# Editing a minibinder against a Bacteroidota VOC family protein

The target is a VOC family protein from Bacteroidota, possibly a single domain of the full protein.

Target sequence: MTDSSTFIYSTVPVIATHNIEKSLSYYSEILGFSVDFKYGDPLTYAGVKSGNAEIYFTLDPDMAQLFQKEECNPEIFIWVVDAGHLFNIHAANGAEIIEPVSDRPWGARQYVVREINGYHLKFAQAL

The site is an exposed strand near the target's N terminus, together with the adjoining sheet face and a short helix. The binder, a 78-residue miniprotein, pairs its first strand with that exposed strand and rests its helix on the sheet.

Starting design: RPFRLYYVVRTRDGRFYLVVITVFPPDEDGIRTIIIAVYPADSLEEAIESMAREKGEPEKIIVIRYNVDTGEVRVEIQ

Here is the predicted structure of the unmutated complex.
Amino acid sequence: MTDSSTFIYSTVPVIATHNIEKSLSYYSEILGFSVDFKYGDPLTYAGVKSGNAEIYFTLDPDMAQLFQKEECNPEIFIWVVDAGHLFNIHAANGAEIIEPVSDRPWGARQYVVREINGYHLKFAQAL
Amino acid sequence: RPFRLYYVVRTRDGRFYLVVITVFPPDEDGIRTIIIAVYPADSLEEAIESMAREKGEPEKIIVIRYNVDTGEVRVEIQ
């Protein structure tokens, strides 16, 4: 392969959760993602998407408990088309905003949400 | 206590990889170890199941050792 920029198709973060159904409901109702797939009975894996952004969930109570304590906050970075508009939607829907939307010196408009499992989602628009 | 981060990587040829990153707290010498293990999978379902079972041999392991006191970094690829 001579063109490394086209080799990787996608990278999808996987969120550890106590409760996949509750995570799916939060991501659809509060954050506006669509449920893409569910696996297992009872559910052990699932995925959501919004445009080209994908996030998966795995049932992992021990790791989920660790991230709920705010001592360890993995961050997931998501490029968006209009960060100001999306910020207003997420805030109005009741998302927990831990960094309000602002313009950064490196040319990004961004904000940070703490999602239901304790992960930080950074939404950013290239300016 | 160490923690793990999980990522599913999909390549353009349709292959999947599970990337497991284990982050250790600094030891008594101030060395933080980060282990990145890459497991190939034939499907999304296989990648997800490998995560739950931690089975198989990784195709690649990257060990990063960071001295929190001096800033020195060592990287070993296996």

All structures and binding outcomes here are computed predictions, not measurements. Each variant is made from the working design, the best so far, and compared with it.

## F3A/E45D/E49Y

Binder F3, on the first strand, lies against target L66, F67 and C72. On the binder helix, E45 touches target Y39 and E49 hydrogen-bonds to it. Per the model, F3A/E45D/E49Y probably lowers affinity for the target, and the starting design stays.

A3 reaches only target F67, and neither new helix residue holds a steady contact. The interface thins in separate places, and either loss could be responsible.

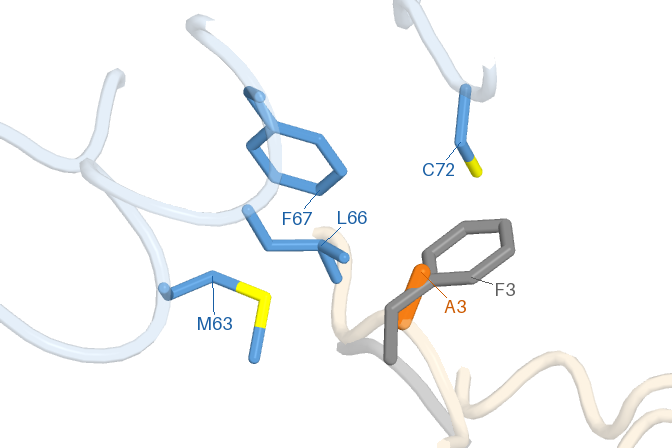
F3A, with the old side chain in gray, the new one in orange, and target M63, L66, F67 and C72 in blue. In every panel, a dashed line is a polar contact in that particular model; the description keeps to bonds found in a majority of the models.

## V8R/V9L/E49D

Binder V8 pairs its backbone with target V12 and touches target Y56. Its neighbor V9 meets target I8 and T11, while E49 bonds to target Y39. My reading of the prediction is that V8R/V9L/E49D weakens binding, so it is dropped.

R8 adds hydrogen bonds to target S10, T11 and Y56, but L9 loses target I8 and D49 only grazes target Y39. The new bonds may not repay the cost of partly burying a charge, though the arginine is not tested alone.

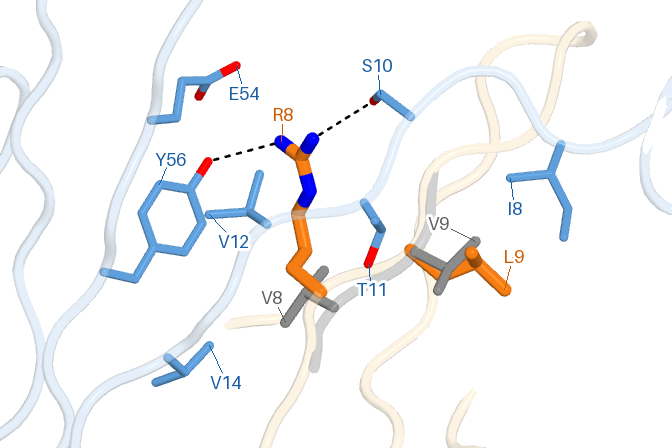
V8R and V9L, with target residues including I8, S10, T11, V12 and Y56.

## R4Y

Binder R4, on the first strand, only brushes target M63 and F67. The predicted consequence of R4Y for complex formation is a loss, and arginine stays.

Y4 settles against target M63, while binder Y7 loses target T11. These contacts do not clearly explain the result. Perhaps the positive charge is useful near the acidic target D60.

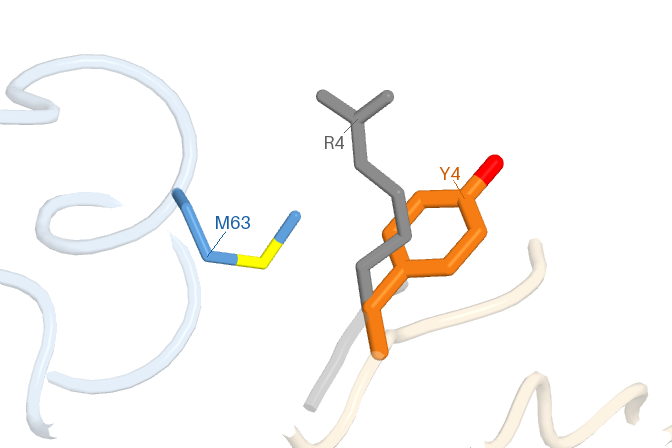
R4Y beside target M63.

## P2I/Y6N

Binder P2, in the opening loop, has marginal contact with target L66. Binder Y6 meets target V14 through both backbone pairing and packing, and hydrogen-bonds to target D60. P2I/Y6N is predicted to weaken binding and is not kept.

The model cannot place this binder reliably, so there are no new contacts to read. I suspect the loss of the well-connected tyrosine, but the edits are not separated.

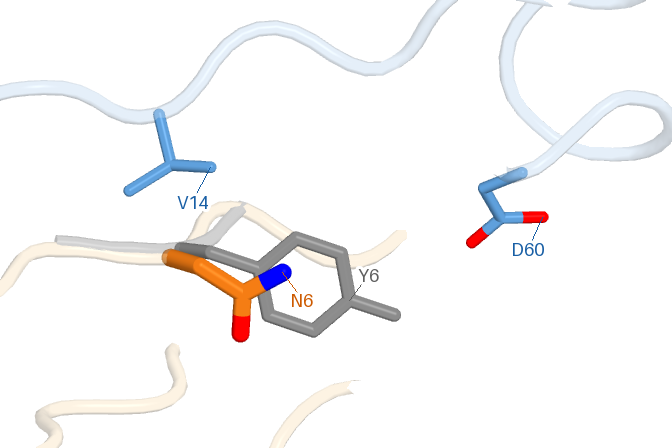
Y6N with target V14 and D60.

## P2E/A37S

Binder P2 skims target L66, and A37, on the third strand, has no lasting contact with the target. According to the model, P2E/A37S probably boosts affinity, and it becomes the working design.

Neither new side chain gains a contact, but binder R4 now forms a salt bridge with target D60. The benefit may be indirect, through a shift in how the start of the strand sits, and cannot be assigned to either edit.

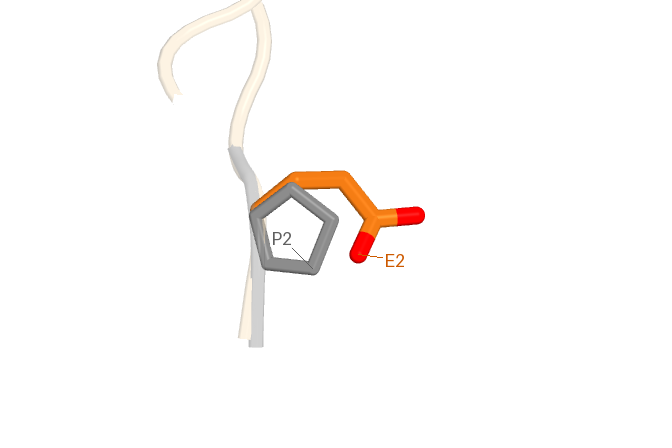
P2E, with no target residue close enough to be drawn.

## F3Y

In the working design, binder F3 rests on target F67 and C72. My guess from the model is that F3Y leaves binding about unchanged, so phenylalanine stays.

Y3 touches target L66 and F67. The ring seems to serve this hydrophobic patch about equally well with or without a hydroxyl.

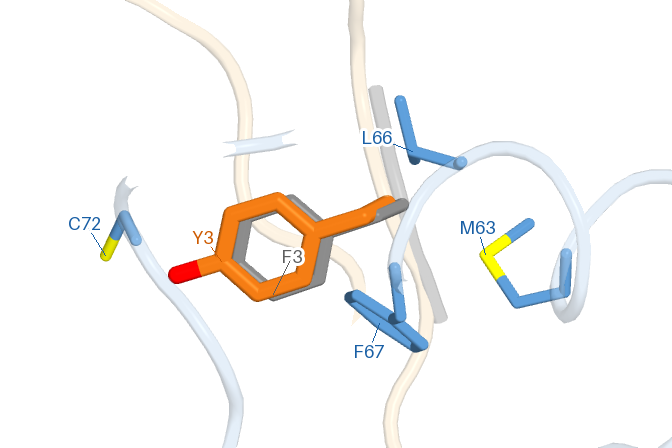
F3Y among target M63, L66, F67 and C72.

## L5F

Binder L5, on the first strand, sits against P74 in a target loop. For L5F, the computed effect on complex formation is a loss, and leucine is retained.

F5 keeps target P74 and adds target F67, while a hydrogen bond from binder E45 to target Y39 disappears. The larger ring may nudge the binder enough to cost contact elsewhere.

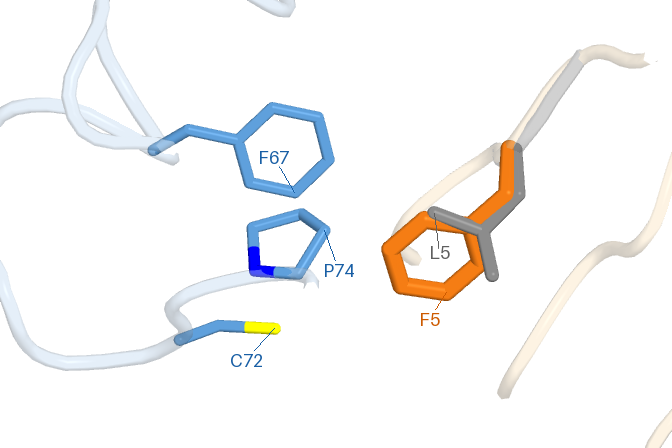
L5F with target F67, C72 and P74.

## Y7Q/V8K/D13N

Binder Y7 covers target T11 and P13, and V8 engages target V12 and Y56. Binder D13, in a loop, has no steady partner. Y7Q/V8K/D13N is predicted to weaken binding greatly and is discarded.

No trustworthy bound arrangement emerges. Removing a ring and adding a charge in the middle of the pairing strand plausibly disrupts its nonpolar packing. Both variants with a positive residue at binder position 8 fare worse, although each carries other edits.

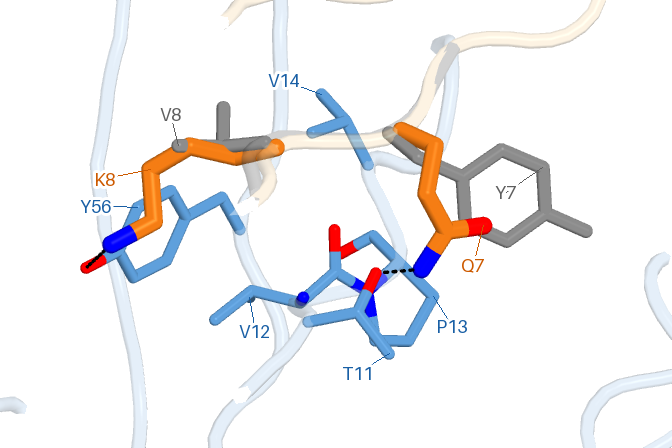
Y7Q and V8K with target T11, V12, P13, V14 and Y56.

## M51I

Binder M51, on the helix, touches target T58. Per the model, M51I probably raises affinity for the target, and the edit joins the working design.

I51 contacts both V14 and T58 of the target. Along the helix, binder E45 gains target Y45 and binder I48 gains target Y56. The shorter, branched side chain may seat the helix more snugly on the sheet. That apparently outweighs losing binder R4's salt bridge to target D60 and binder E45's hydrogen bond to target Y39.

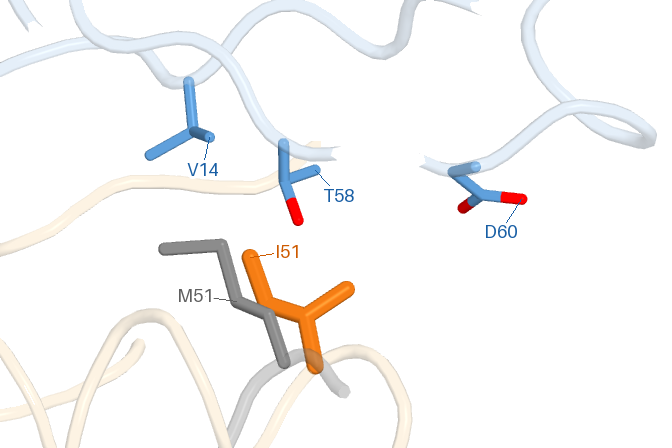
M51I with target V14, T58 and D60.

## L5E/V8L/L44Y

Binder L5 touches target P74, V8 meets target V12 and Y56, and helix residue L44 lies on target F37 and Y56. I take the prediction to mean that L5E/V8L/L44Y weakens binding severely. None of it is carried forward.

E5 stays on target P74, and L8 adds target V14. Y44 hydrogen-bonds to target S10 and trades target F37 for V12, and binder I48 loses F37 too. Likely costs are a charge against proline and crowding between strand and helix, in unknown proportions.

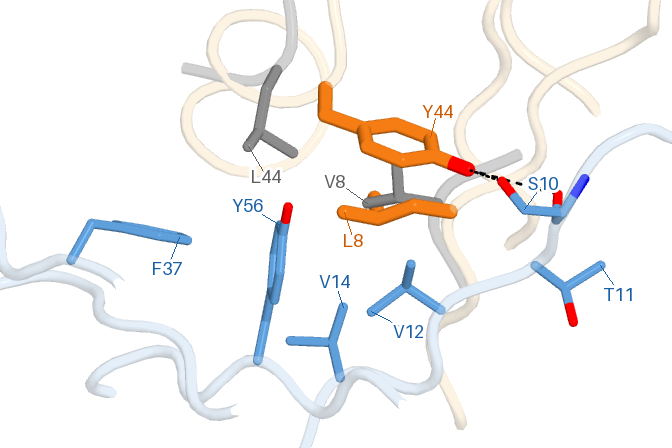
V8L and L44Y with target S10, T11, V12, V14, F37 and Y56.

## F3Y/I48F/E57D

Binder F3 now contacts target L66 and F67, and helix residue I48 sits among target F37, Y45 and Y56. Binder E57, in a loop, makes no stable contact. The modelled consequence of F3Y/I48F/E57D for complex formation is no real difference, so the working design stands.

Y3 adds target C72, F48 adds target T58, and binder R4 regains its salt bridge. However, binder I51 loses target V14 and binder E49 loses target Y45. The gains and losses may cancel.

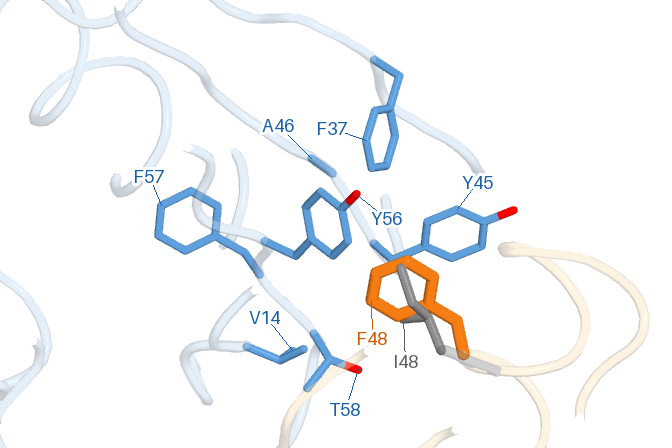
I48F with target residues including F37, Y45, Y56 and T58.

## I48F/K55R/K60A

Binder I48 occupies the same aromatic cluster, while K55 in a loop and K60 on the fourth strand do not steadily engage the target. I48F/K55R/K60A has essentially no effect on predicted binding and is set aside.

Again F48 reaches target T58, while binder I51 and E49 give up target V14 and Y45 respectively. The repetition suggests that the ring fits at its neighbors' expense.

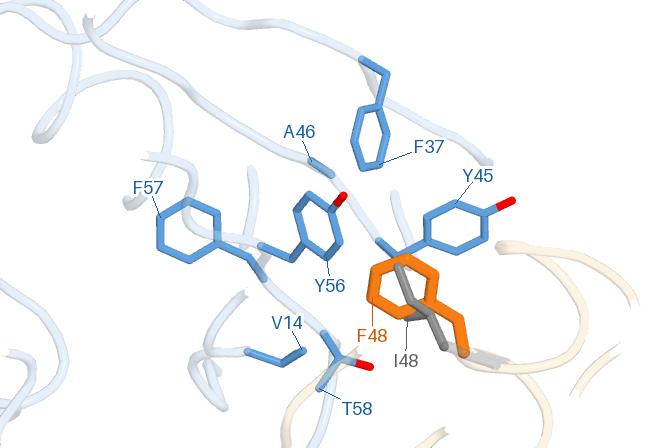
I48F with target residues including V14, F37, Y45, Y56 and T58.

## F3Y/E45D/K60L

Binder F3 leans on target L66 and F67, binder E45 touches target Y45, and binder K60 has no regular target partner. By the model's account, F3Y/E45D/K60L probably boosts affinity, and all three edits enter the working design.

Y3 adds target C72. Binder D45 and E49 both now hydrogen-bond to target Y45, and L60 remains without a steady contact. Since F3Y alone was neutral earlier, the bonds to the target tyrosine are an appealing explanation. Still, E45D is never isolated and also appeared in a losing variant, one that removed E49.

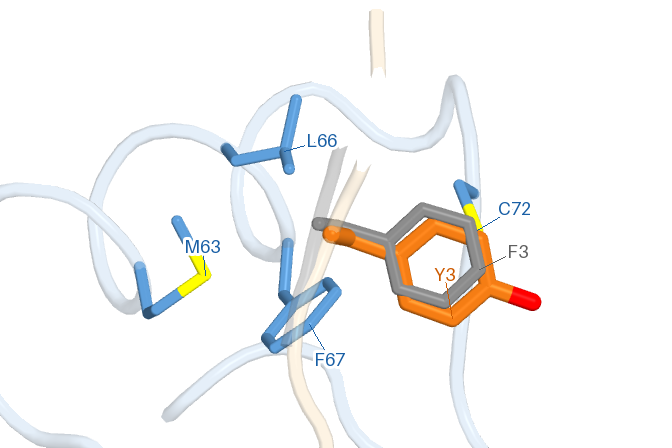
F3Y with target M63, L66, F67 and C72.

## Y6E

Binder Y6 pairs its backbone with target V14, lies against target V14 and M63, and hydrogen-bonds to target D60. My expectation from the model is that Y6E weakens binding sharply. Tyrosine stays.

E6 holds on to target V14 but loses M63 and D60. Binder D45 and E49 also lose their hydrogen bonds to target Y45, although binder R4's salt bridge returns. Glutamate probably suffers both from lacking the ring and from bringing negative charge near target D60.

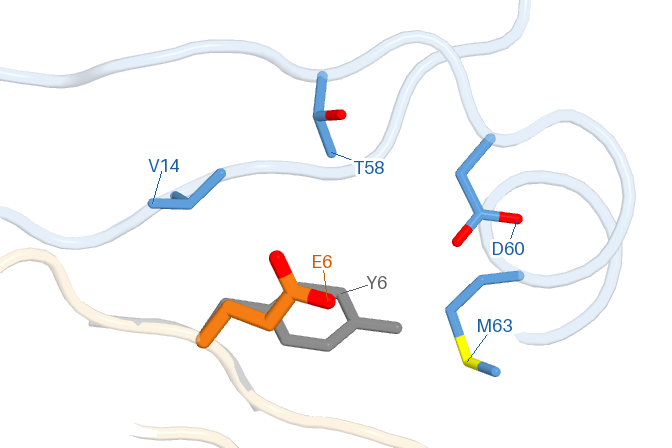
Y6E with target V14, T58, D60 and M63.

## R15Y

Binder R15, on the second strand, has no persistent contact with the target. For complex formation, R15Y makes no appreciable predicted difference, and it is not adopted.

Y15 finds no steady partner either, and binder R1 slips off target L66. Position 15 appears to lie outside the useful interface.

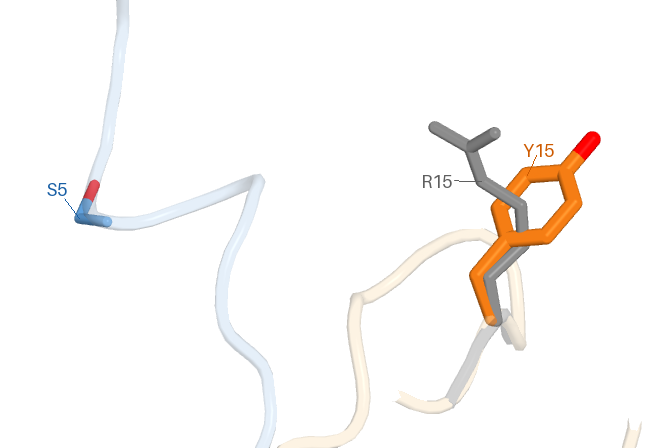
R15Y near target S5.

## Y6L

Binder Y6 spans target V14, M63 and D60, as before. Y6L is predicted to weaken binding by a wide margin, so the working design is unchanged.

L6 preserves the pairing and packing with target V14 but reaches neither M63 nor D60, and binder E49 loses target Y45. Leucine is uncharged, so repulsion cannot explain both single edits here. The likelier common cause is loss of tyrosine's long ring and hydrogen-bonding tip.

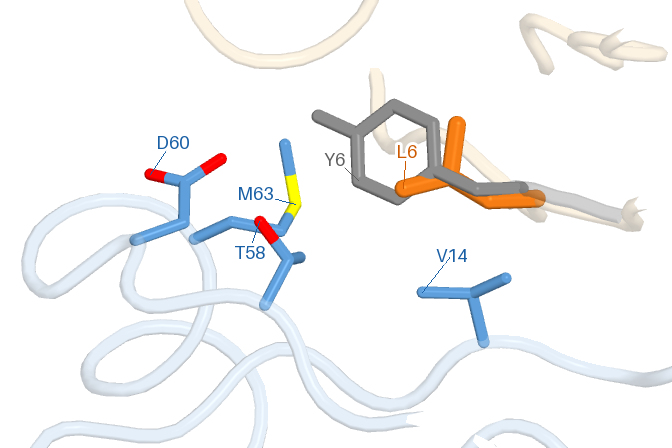
Y6L with target V14, T58, D60 and M63.

## The final design

The best design carries P2E/F3Y/A37S/E45D/M51I/K60L. It is predicted to bind far better than the start, and its interface is modelled with confidence.

Final sequence: REYRLYYVVRTRDGRFYLVVITVFPPDEDGIRTIIISVYPADSLDEAIESIAREKGEPELIIVIRYNVDTGEVRVEIQ

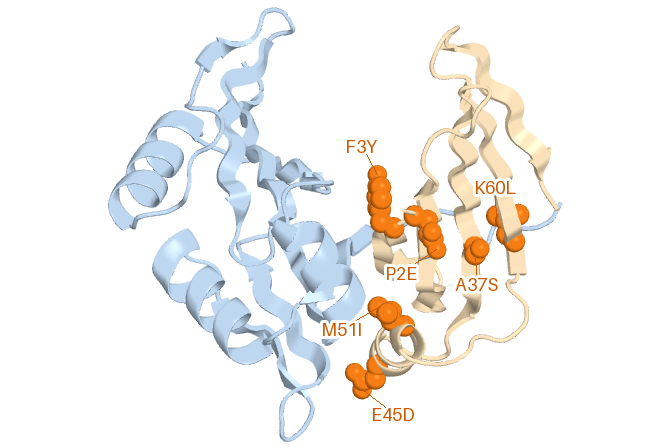
The final complex, with the target in pale blue, the binder in pale orange, and side chains that differ from the start as orange spheres.

## What this target wants

The predictions favor backbone pairing from binder positions 6, 8, 10 and 12 to the target stretch from F7 to V14. The clearest side-chain preference is tyrosine at binder position 6, which covers target V14 and M63 and bonds to target D60. Nearby in the binder, position 3 accepts phenylalanine or tyrosine against the target's L66/F67 patch, position 4 prefers arginine to tyrosine, and position 5 prefers leucine to phenylalanine.

On the binder helix, the predictions favor aliphatic side chains over the target sheet: L44 and I48 at target F37 and Y56, and especially I51 at target V14 and T58. Phenylalanine at 48 seems tolerated without benefit. Binder D45 and E49 suit target Y45, though that evidence comes from combined edits.

Above all, the predictions argue against replacing binder Y6. Less certainly, they discourage shrinking position 3, putting a charge at 5 or 8, and enlarging 8 and 44 together.